# Substitutions in a minibinder against a PLD phosphodiesterase domain-containing protein

The target is a PLD phosphodiesterase domain-containing protein from Bacillota.

Target sequence (possibly a single domain): MKEKGESIAEESVNSIFDKDNFFSVYSNDVMNAAREILIVSPFITRKRTLQMMKYLTVALENKVRVIVVTRPGEDFKEKDRSRIQETVDIMKNAGISIIFKSQIHQKYAVIDQRLVRYGSINLLSFGNAEESIMRLDSLNIASELTCSIENM

Starting minibinder sequence: MRRTYVLVRLPGVRTRIVIEALSDLSAEEIVEALKAHGFEDVEEIDERTAEALLRAGMAIRFRLPPRQVRRLVRSARRRQ

Folding the sequences together gives this model.
Amino acid sequence: MKEKGESIAEESVNSIFDKDNFFSVYSNDVMNAAREILIVSPFITRKRTLQMMKYLTVALENKVRVIVVTRPGEDFKEKDRSRIQETVDIMKNAGISIIFKSQIHQKYAVIDQRLVRYGSINLLSFGNAEESIMRLDSLNIASELTCSIENM
Amino acid sequence: MRRTYVLVRLPGVRTRIVIEALSDLSAEEIVEALKAHGFEDVEEIDERTAEALLRAGMAIRFRLPPRQVRRLVRSARRRQ
Repeated sequence: MKEKGESIAEESVNSIFDKDNFFSVYSNDVMNAAREILIVSPFITRKRTLQMMKYLTVALENKVRVIVVTRPGEDFKEKDRSRIQETVDIMKNAGISIIFKSQIHQKYAVIDQRLVRYGSINLLSFGNAEESIMRLDSLNIASELTCSIENM
Repeated sequence: MRRTYVLVRLPGVRTRIVIEALSDLSAEEIVEALKAHGFEDVEEIDERTAEALLRAGMAIRFRLPPRQVRRLVRSARRRQ
């Protein structure tokens, strides 16, 4: 039971976070998930995936359903396919549901079908530019994004 | 420093977002930056229109403080 004067993040739910606070807010949203985490990430890398697995494992242990939608290996050059498959296997072995969809370009997460993280960063790959990530609390936007990826 | 209101959509999403940007940058710079980031139907609107949409529940509010507006524009220039 946590309570030692720790302030709850009182940041506006509808805000963009800069690079300095992106990871802490995102990891906190993941660990506080109660039902479902949907991650749409066209690209994945081992390093970023392992960083996120620390938090995704907590969600999985709490019986939260974790789904990752990413591009299949066929969308990449042959030299990259083995590394992509290895990264996919890490997630599958942890209990994450993997869905492959070709030619996806959007990058977002939907948590508990209401909290949306939308931006230019692939959430499971390393980004090396300054990125803007929107954090939106909207049932409508979450539903529309979920339906959008399901209908591809 | 002033507030610029811009109505946007995410790709494939019908629900509109009112971006409330506080900055010294022109509305044109902010609109072009939002377009470069892939927002759709990007349109500057006035405060009265923005607040009416928000009160009616026809859009959601997204506030950008000055540092984030500058970052948005800087990032957009790199994407182009």

All structures and effects on binding are a prediction model's estimates, presumably reasonable but not measured.

## Step 1: R14M/R63Q

R14M/R63Q is predicted to be neutral against the starting design, which remains the reference (the best design so far). Binder loop residue 14 hydrogen-bonds to target Glu144 through its backbone, which methionine also provides. On strand 3, Gln63 gives up only Arg63's marginal contact with target Asn14.

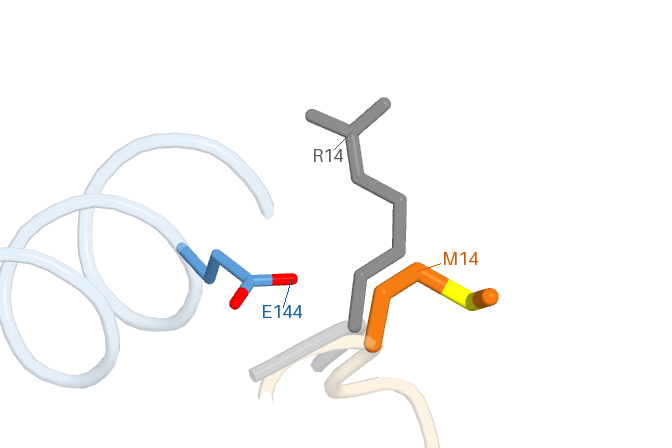
R14M beside target Glu144, with the old side chain in gray, the new one in orange and the target residue in blue. The close-ups each come from a single predicted structure, whose polar contacts are dashed; only those that persist from model to model count as bonds in the text.

## Step 2: P11Y/R78H

With P11Y/R78H the modelled interaction gets weaker, and the pair is discarded. In the binder loop, Tyr11 keeps the backbone hydrogen bond to target Gln106 and adds one to target Tyr118, while His78 in helix 3 rests against target Glu130. Binder Gln68 loses its packing against target Ile16, which may offset these gains, but neither substitution can be singled out.

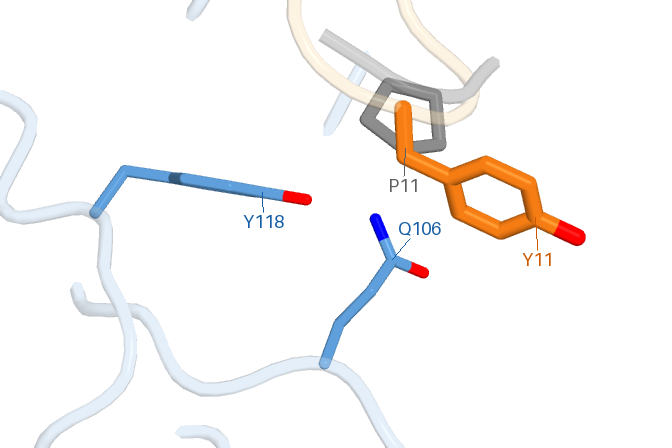
P11Y with target Gln106 and Tyr118.

## Step 3: L72H

L72H is predicted to be neutral and is not kept. Leu72 in binder helix 3 has no consistent partner, whereas histidine lies against target Ile16. A polar ring may gain little from meeting an aliphatic side chain.

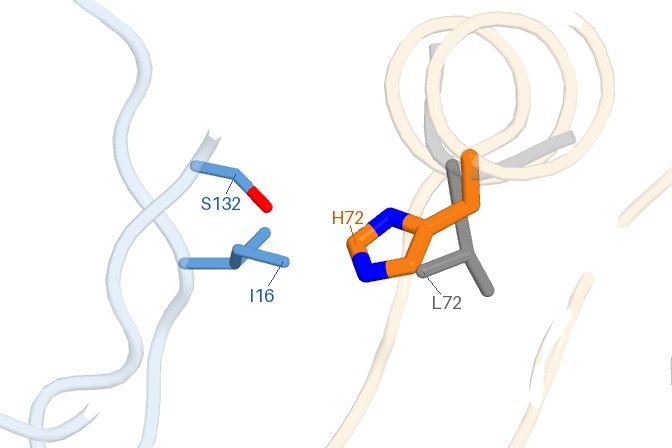
L72H with target Ile16 and Ser132.

## Step 4: F62L/R63K

The modelled interaction is essentially unchanged by F62L/R63K, so the reference stands. On binder strand 3, the smaller Leu62 retains target Asn14, Ser15 and Met134 but loses Ile16 and Leu136, suggesting that the aromatic ring is dispensable. Lys63, like arginine, only grazes target Asn14.

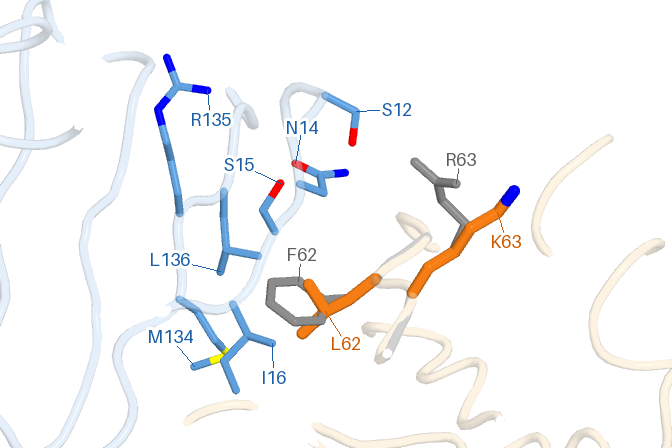
F62L/R63K with target residues including Asn14, Ser15, Ile16, Met134 and Leu136.

## Step 5: T15S

T15S is neutral in the prediction and is not adopted. Serine preserves the hydroxyl at this binder loop position, along with both hydrogen bonds to target Glu144 and contact with target Ile141. Packing against target Asn140 disappears with the methyl group, while binder Arg79 gains contact with target Asn122.

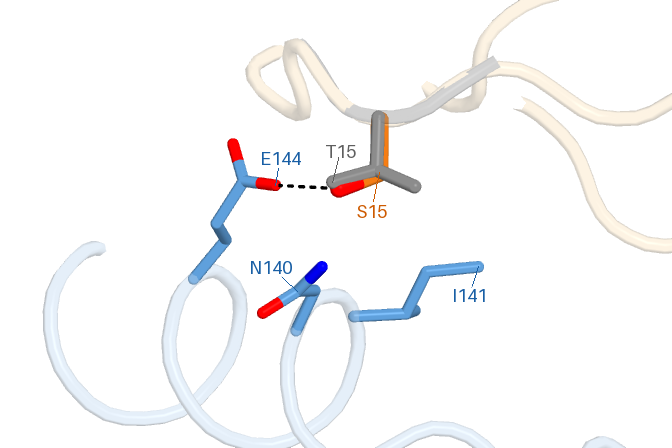
T15S with target Asn140, Ile141 and Glu144.

## Step 6: L10A/R67N

L10A/R67N is predicted to be strongly deleterious and is rejected. In the binder loop, Ala10 still touches target Tyr118 but offers much less hydrophobic surface than leucine. In helix 3, uncharged Asn67 loses the salt bridge that Arg67 makes with target Asp18. Either loss, or both, could explain the large effect.

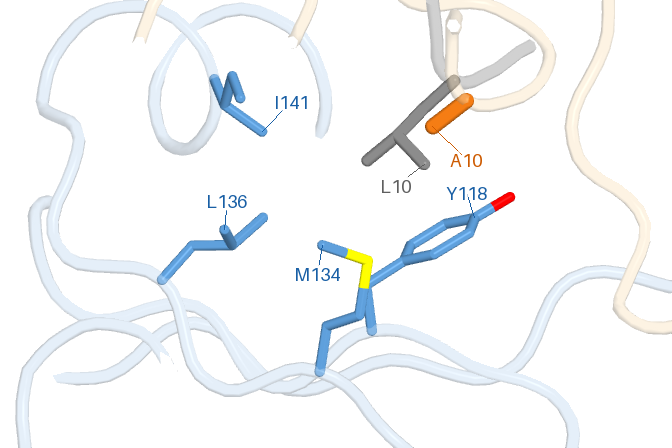
L10A with target Tyr118, Met134, Leu136 and Ile141.

## Step 7: R61T/R74T

The modelled interaction weakens with R61T/R74T, and the reference is retained. Arg61 on binder strand 3 makes a backbone hydrogen bond to target Asn14, and Arg74 in helix 3 forms a salt bridge with target Glu130. Neither threonine maintains a target contact, so the cost may come from either site.

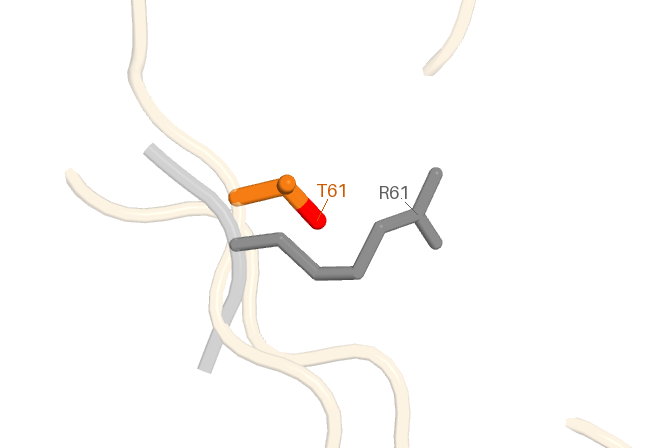
R61T, with no target residue near enough to be drawn.

## Step 8: F62L/Q68F

F62L/Q68F is predicted to be beneficial and becomes the reference. In binder helix 3, Phe68 trades glutamine's hydrogen bond to the target Ile16 backbone for broader packing across target Ile16, Phe17 and Asp18. Leu62 makes the same contacts as in step 4. The binder also shifts, bringing its Phe39 against target Ile121. Since F62L is neutral alongside R63K, Q68F is the likelier contributor, although it is not tested alone.

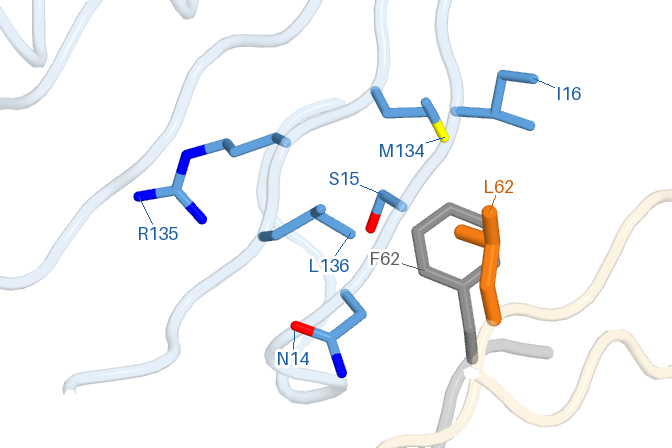
F62L with target residues including Asn14, Ser15, Ile16 and Met134.

## Step 9: F39Y/F68R

With F39Y/F68R the modelled interaction gets stronger, and both substitutions are carried forward. Binder loop residue Tyr39 stays against target Met134, leaves target Ile121 and gains a hydrogen bond to target Ser132. Arg68 keeps contact with target Phe17 while hydrogen-bonding to target Ser15 and the Ile16 backbone. Both side chains combine packing surface with a polar tip, which plausibly suits these partly polar sites. However, the binder repositions again and other contacts change, so the gain cannot be apportioned.

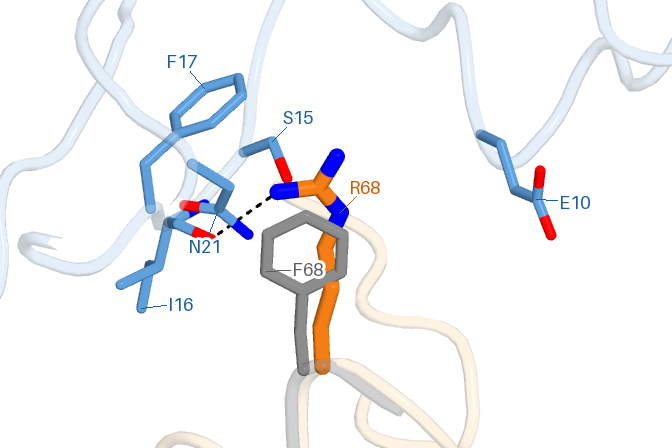
F68R, with the old binder superimposed on the new pose, near target Ser15, Ile16 and Phe17.

## Step 10: G12F/L34M

G12F/L34M has no clear predicted effect and is set aside. Phe12 in the binder loop reaches target Gln106, whereas glycine only skims target Glu144. Met34 in helix 1 firms up a marginal contact with target Ile16. The binder's Leu10 and Pro11 each lose a contact, perhaps cancelling the added packing.

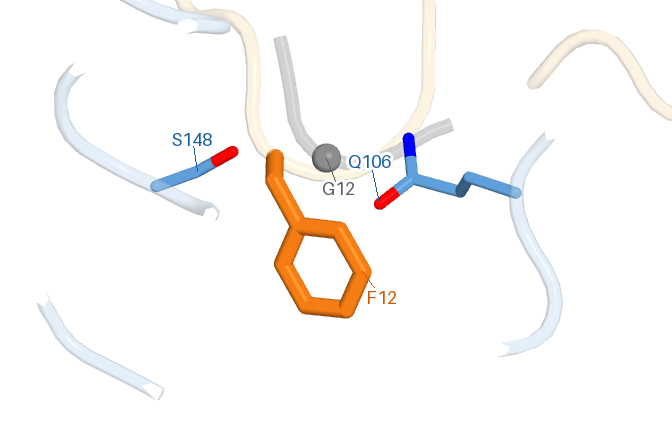
G12F with target Gln106 and Ser148.

## Step 11: R68K/R79A

The prediction for R68K/R79A is neutral, leaving the reference in place. Binder Lys68 preserves the hydrogen bonds to target Ser15 and Ile16, though not the packing against Phe17, so another long donor appears adequate. Near the end of helix 3, Ala79 forfeits hydrogen bonds to target Ser120 and the Glu130 backbone, which suggests that they contribute little.

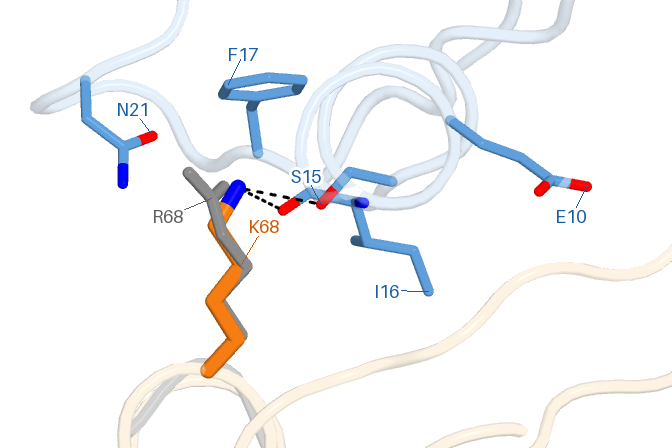
R68K with target Glu10, Ser15, Ile16, Phe17 and Asn21.

## Step 12: H37F

H37F strengthens the modelled interaction and gives a new reference. His37 in binder helix 1 touches and hydrogen-bonds to target Ser132. Phenylalanine gives up that bond but lies across both Glu131 and Ser132 of the target. The binder's Tyr39, Ile60 and Ser75 also gain contacts, while its Leu10 loses target Met134. The benefit belongs to this single substitution, possibly because the larger, nonpolar ring fits the surface better.

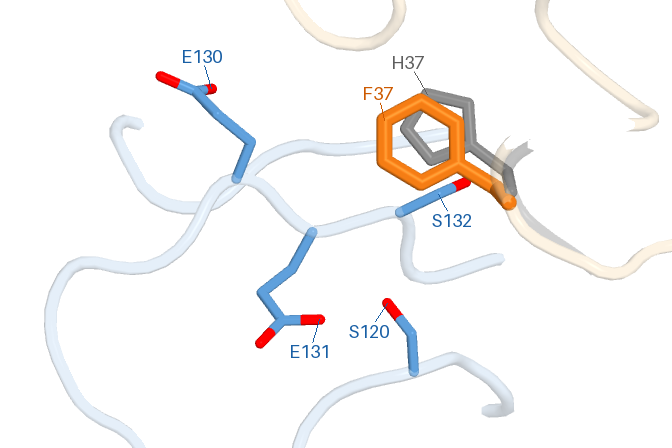
H37F with target Ser120, Glu130, Glu131 and Ser132.

## Step 13: R14N/T15M

R14N/T15M is predicted to be neutral and is not retained. Both binder loop positions keep their backbone hydrogen bonds to target Glu144. Met15 loses the hydroxyl's bond to that residue but adds packing against target Asn140. This stretch seems to depend more on its main chain than on its side chains.

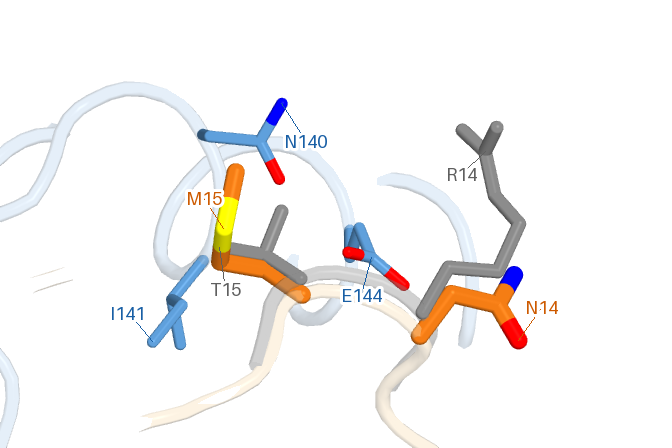
R14N/T15M with target Asn140, Ile141 and Glu144.

## Step 14: P11G/L64S

P11G/L64S leaves the modelled interaction about the same, and the reference stays. Binder Gly11 loses proline's packing against target Tyr118 but makes backbone hydrogen bonds to both that residue and target Gln106. On strand 3, the short Ser64 no longer reaches target Ser15 and Ile16, a loss tolerated in this pairing.

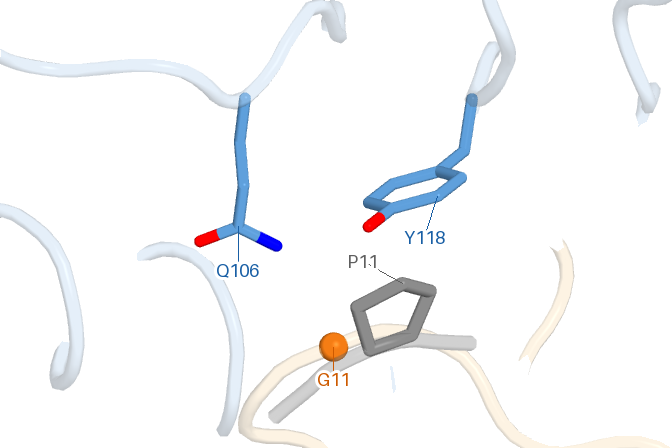
P11G with target Gln106 and Tyr118.

## Step 15: L64Y/L72M

Predicted to be deleterious, L64Y/L72M is dropped. Binder Tyr64 keeps target Ile16 but loses Ser15, and Met72 lacks the contact that Leu72 now makes with target Ile16. Several contacts elsewhere are exchanged. As serine at 64 and histidine at 72 are tolerated in earlier designs, leucine itself seems inessential. The bulk of tyrosine may disturb the fit, though methionine could also contribute.

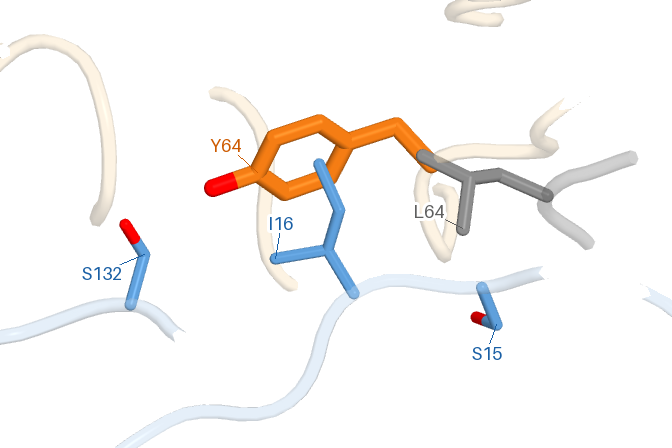
L64Y with target Ser15, Ile16 and Ser132.

## Step 16: V8F

V8F makes no appreciable difference to the modelled interaction and is not kept. On binder strand 1, phenylalanine settles against target Met134, which valine scarcely reaches. The gain may be offset as binder Ile17 loses that same methionine and binder Tyr39 loses its hold on target Ser132.

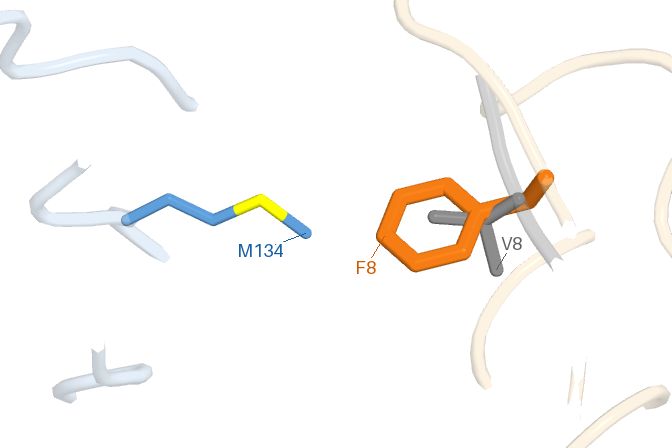
V8F with target Met134.

## Step 17: F37M/L62F

Under F37M/L62F the modelled interaction gets weaker, so the reference is unchanged. Binder Met37 touches target Glu131 and Ser132, as phenylalanine does. Phe62 adds target Leu136, but the binder's Ile17 and Ile60 both lose it. Crowding by the ring at 62 or loss of the flat ring at 37 could be responsible.

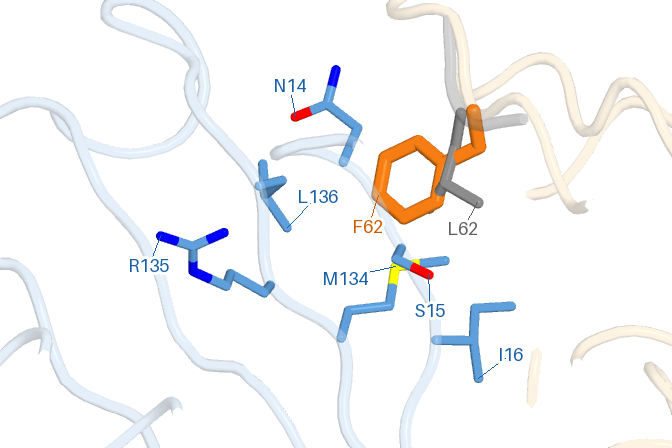
L62F with target residues including Asn14, Ile16, Met134 and Leu136.

## Step 18: S75G

S75G is predicted to be neutral and is not adopted. Glycine removes a hydrogen bond from binder helix 3 to target Glu130, while binder Leu10 gains a contact and Val13 loses one. The bond apparently adds little, perhaps because water can satisfy the same groups.

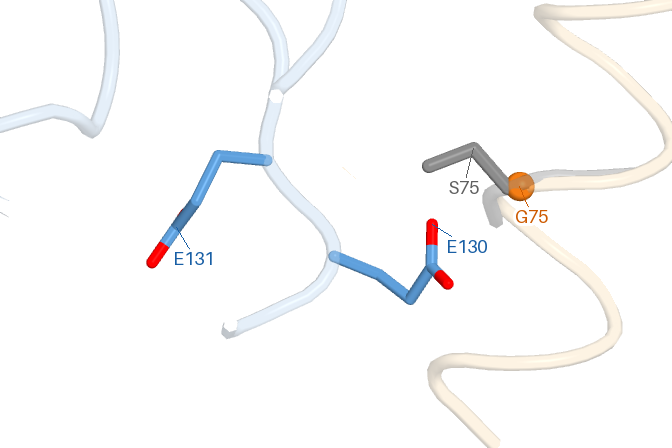
S75G with target Glu130 and Glu131.

## Final design: H37F/F39Y/F62L/Q68R

The best design is the reference from step 12, which also carries the changes from steps 8 and 9. Its modelled interaction is far stronger than that of the starting design, and its interface is predicted with confidence.

Final sequence: MRRTYVLVRLPGVRTRIVIEALSDLSAEEIVEALKAFGYEDVEEIDERTAEALLRAGMAIRLRLPPRRVRRLVRSARRRQ

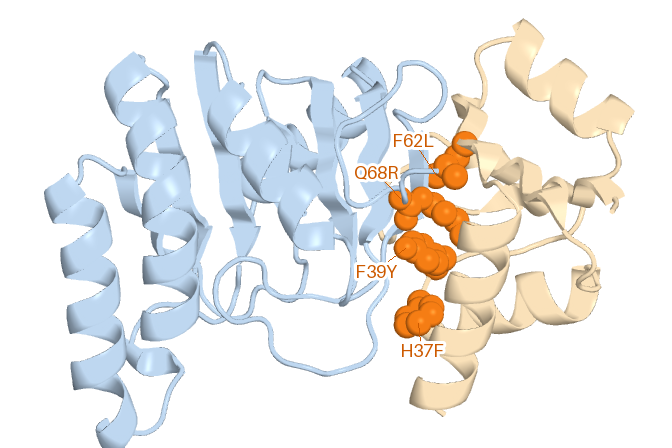
The final complex, with the target in pale blue, the binder in pale orange and side chains that differ from the start as orange spheres.

## What the predictions favor

The predictions favor a binder that covers the target's Ile16, Tyr118, Met134, Leu136 and Ile141 with nonpolar side chains, here the binder's Leu10, Val13, Ile17, Ile60, Leu62, Leu64 and Leu72. Around these, they favor phenylalanine at binder position 37, over target Glu131 and Ser132. They also support tyrosine at 39 and a long hydrogen-bond donor, arginine or lysine, at 68, although this evidence comes from paired substitutions.

Binder positions 11, 14, 15 and 61 supply backbone hydrogen bonds, and 14 and 15 accept varied side chains. Arginines in helix 3 complement the target's acidic loops, with binder Arg71 and Arg79 bridging to target Asp18 and Glu131 in the final model, though Arg79 appears dispensable.

The combinations to avoid are those predicted to weaken binding: above all L10A/R67N, which trims a hydrophobic side chain and removes a salt bridge, then R61T/R74T, P11Y/R78H, L64Y/L72M and F37M/L62F. Extra bulk at binder positions 8 and 12 brings no predicted gain, probably because the new contacts come at the expense of existing ones.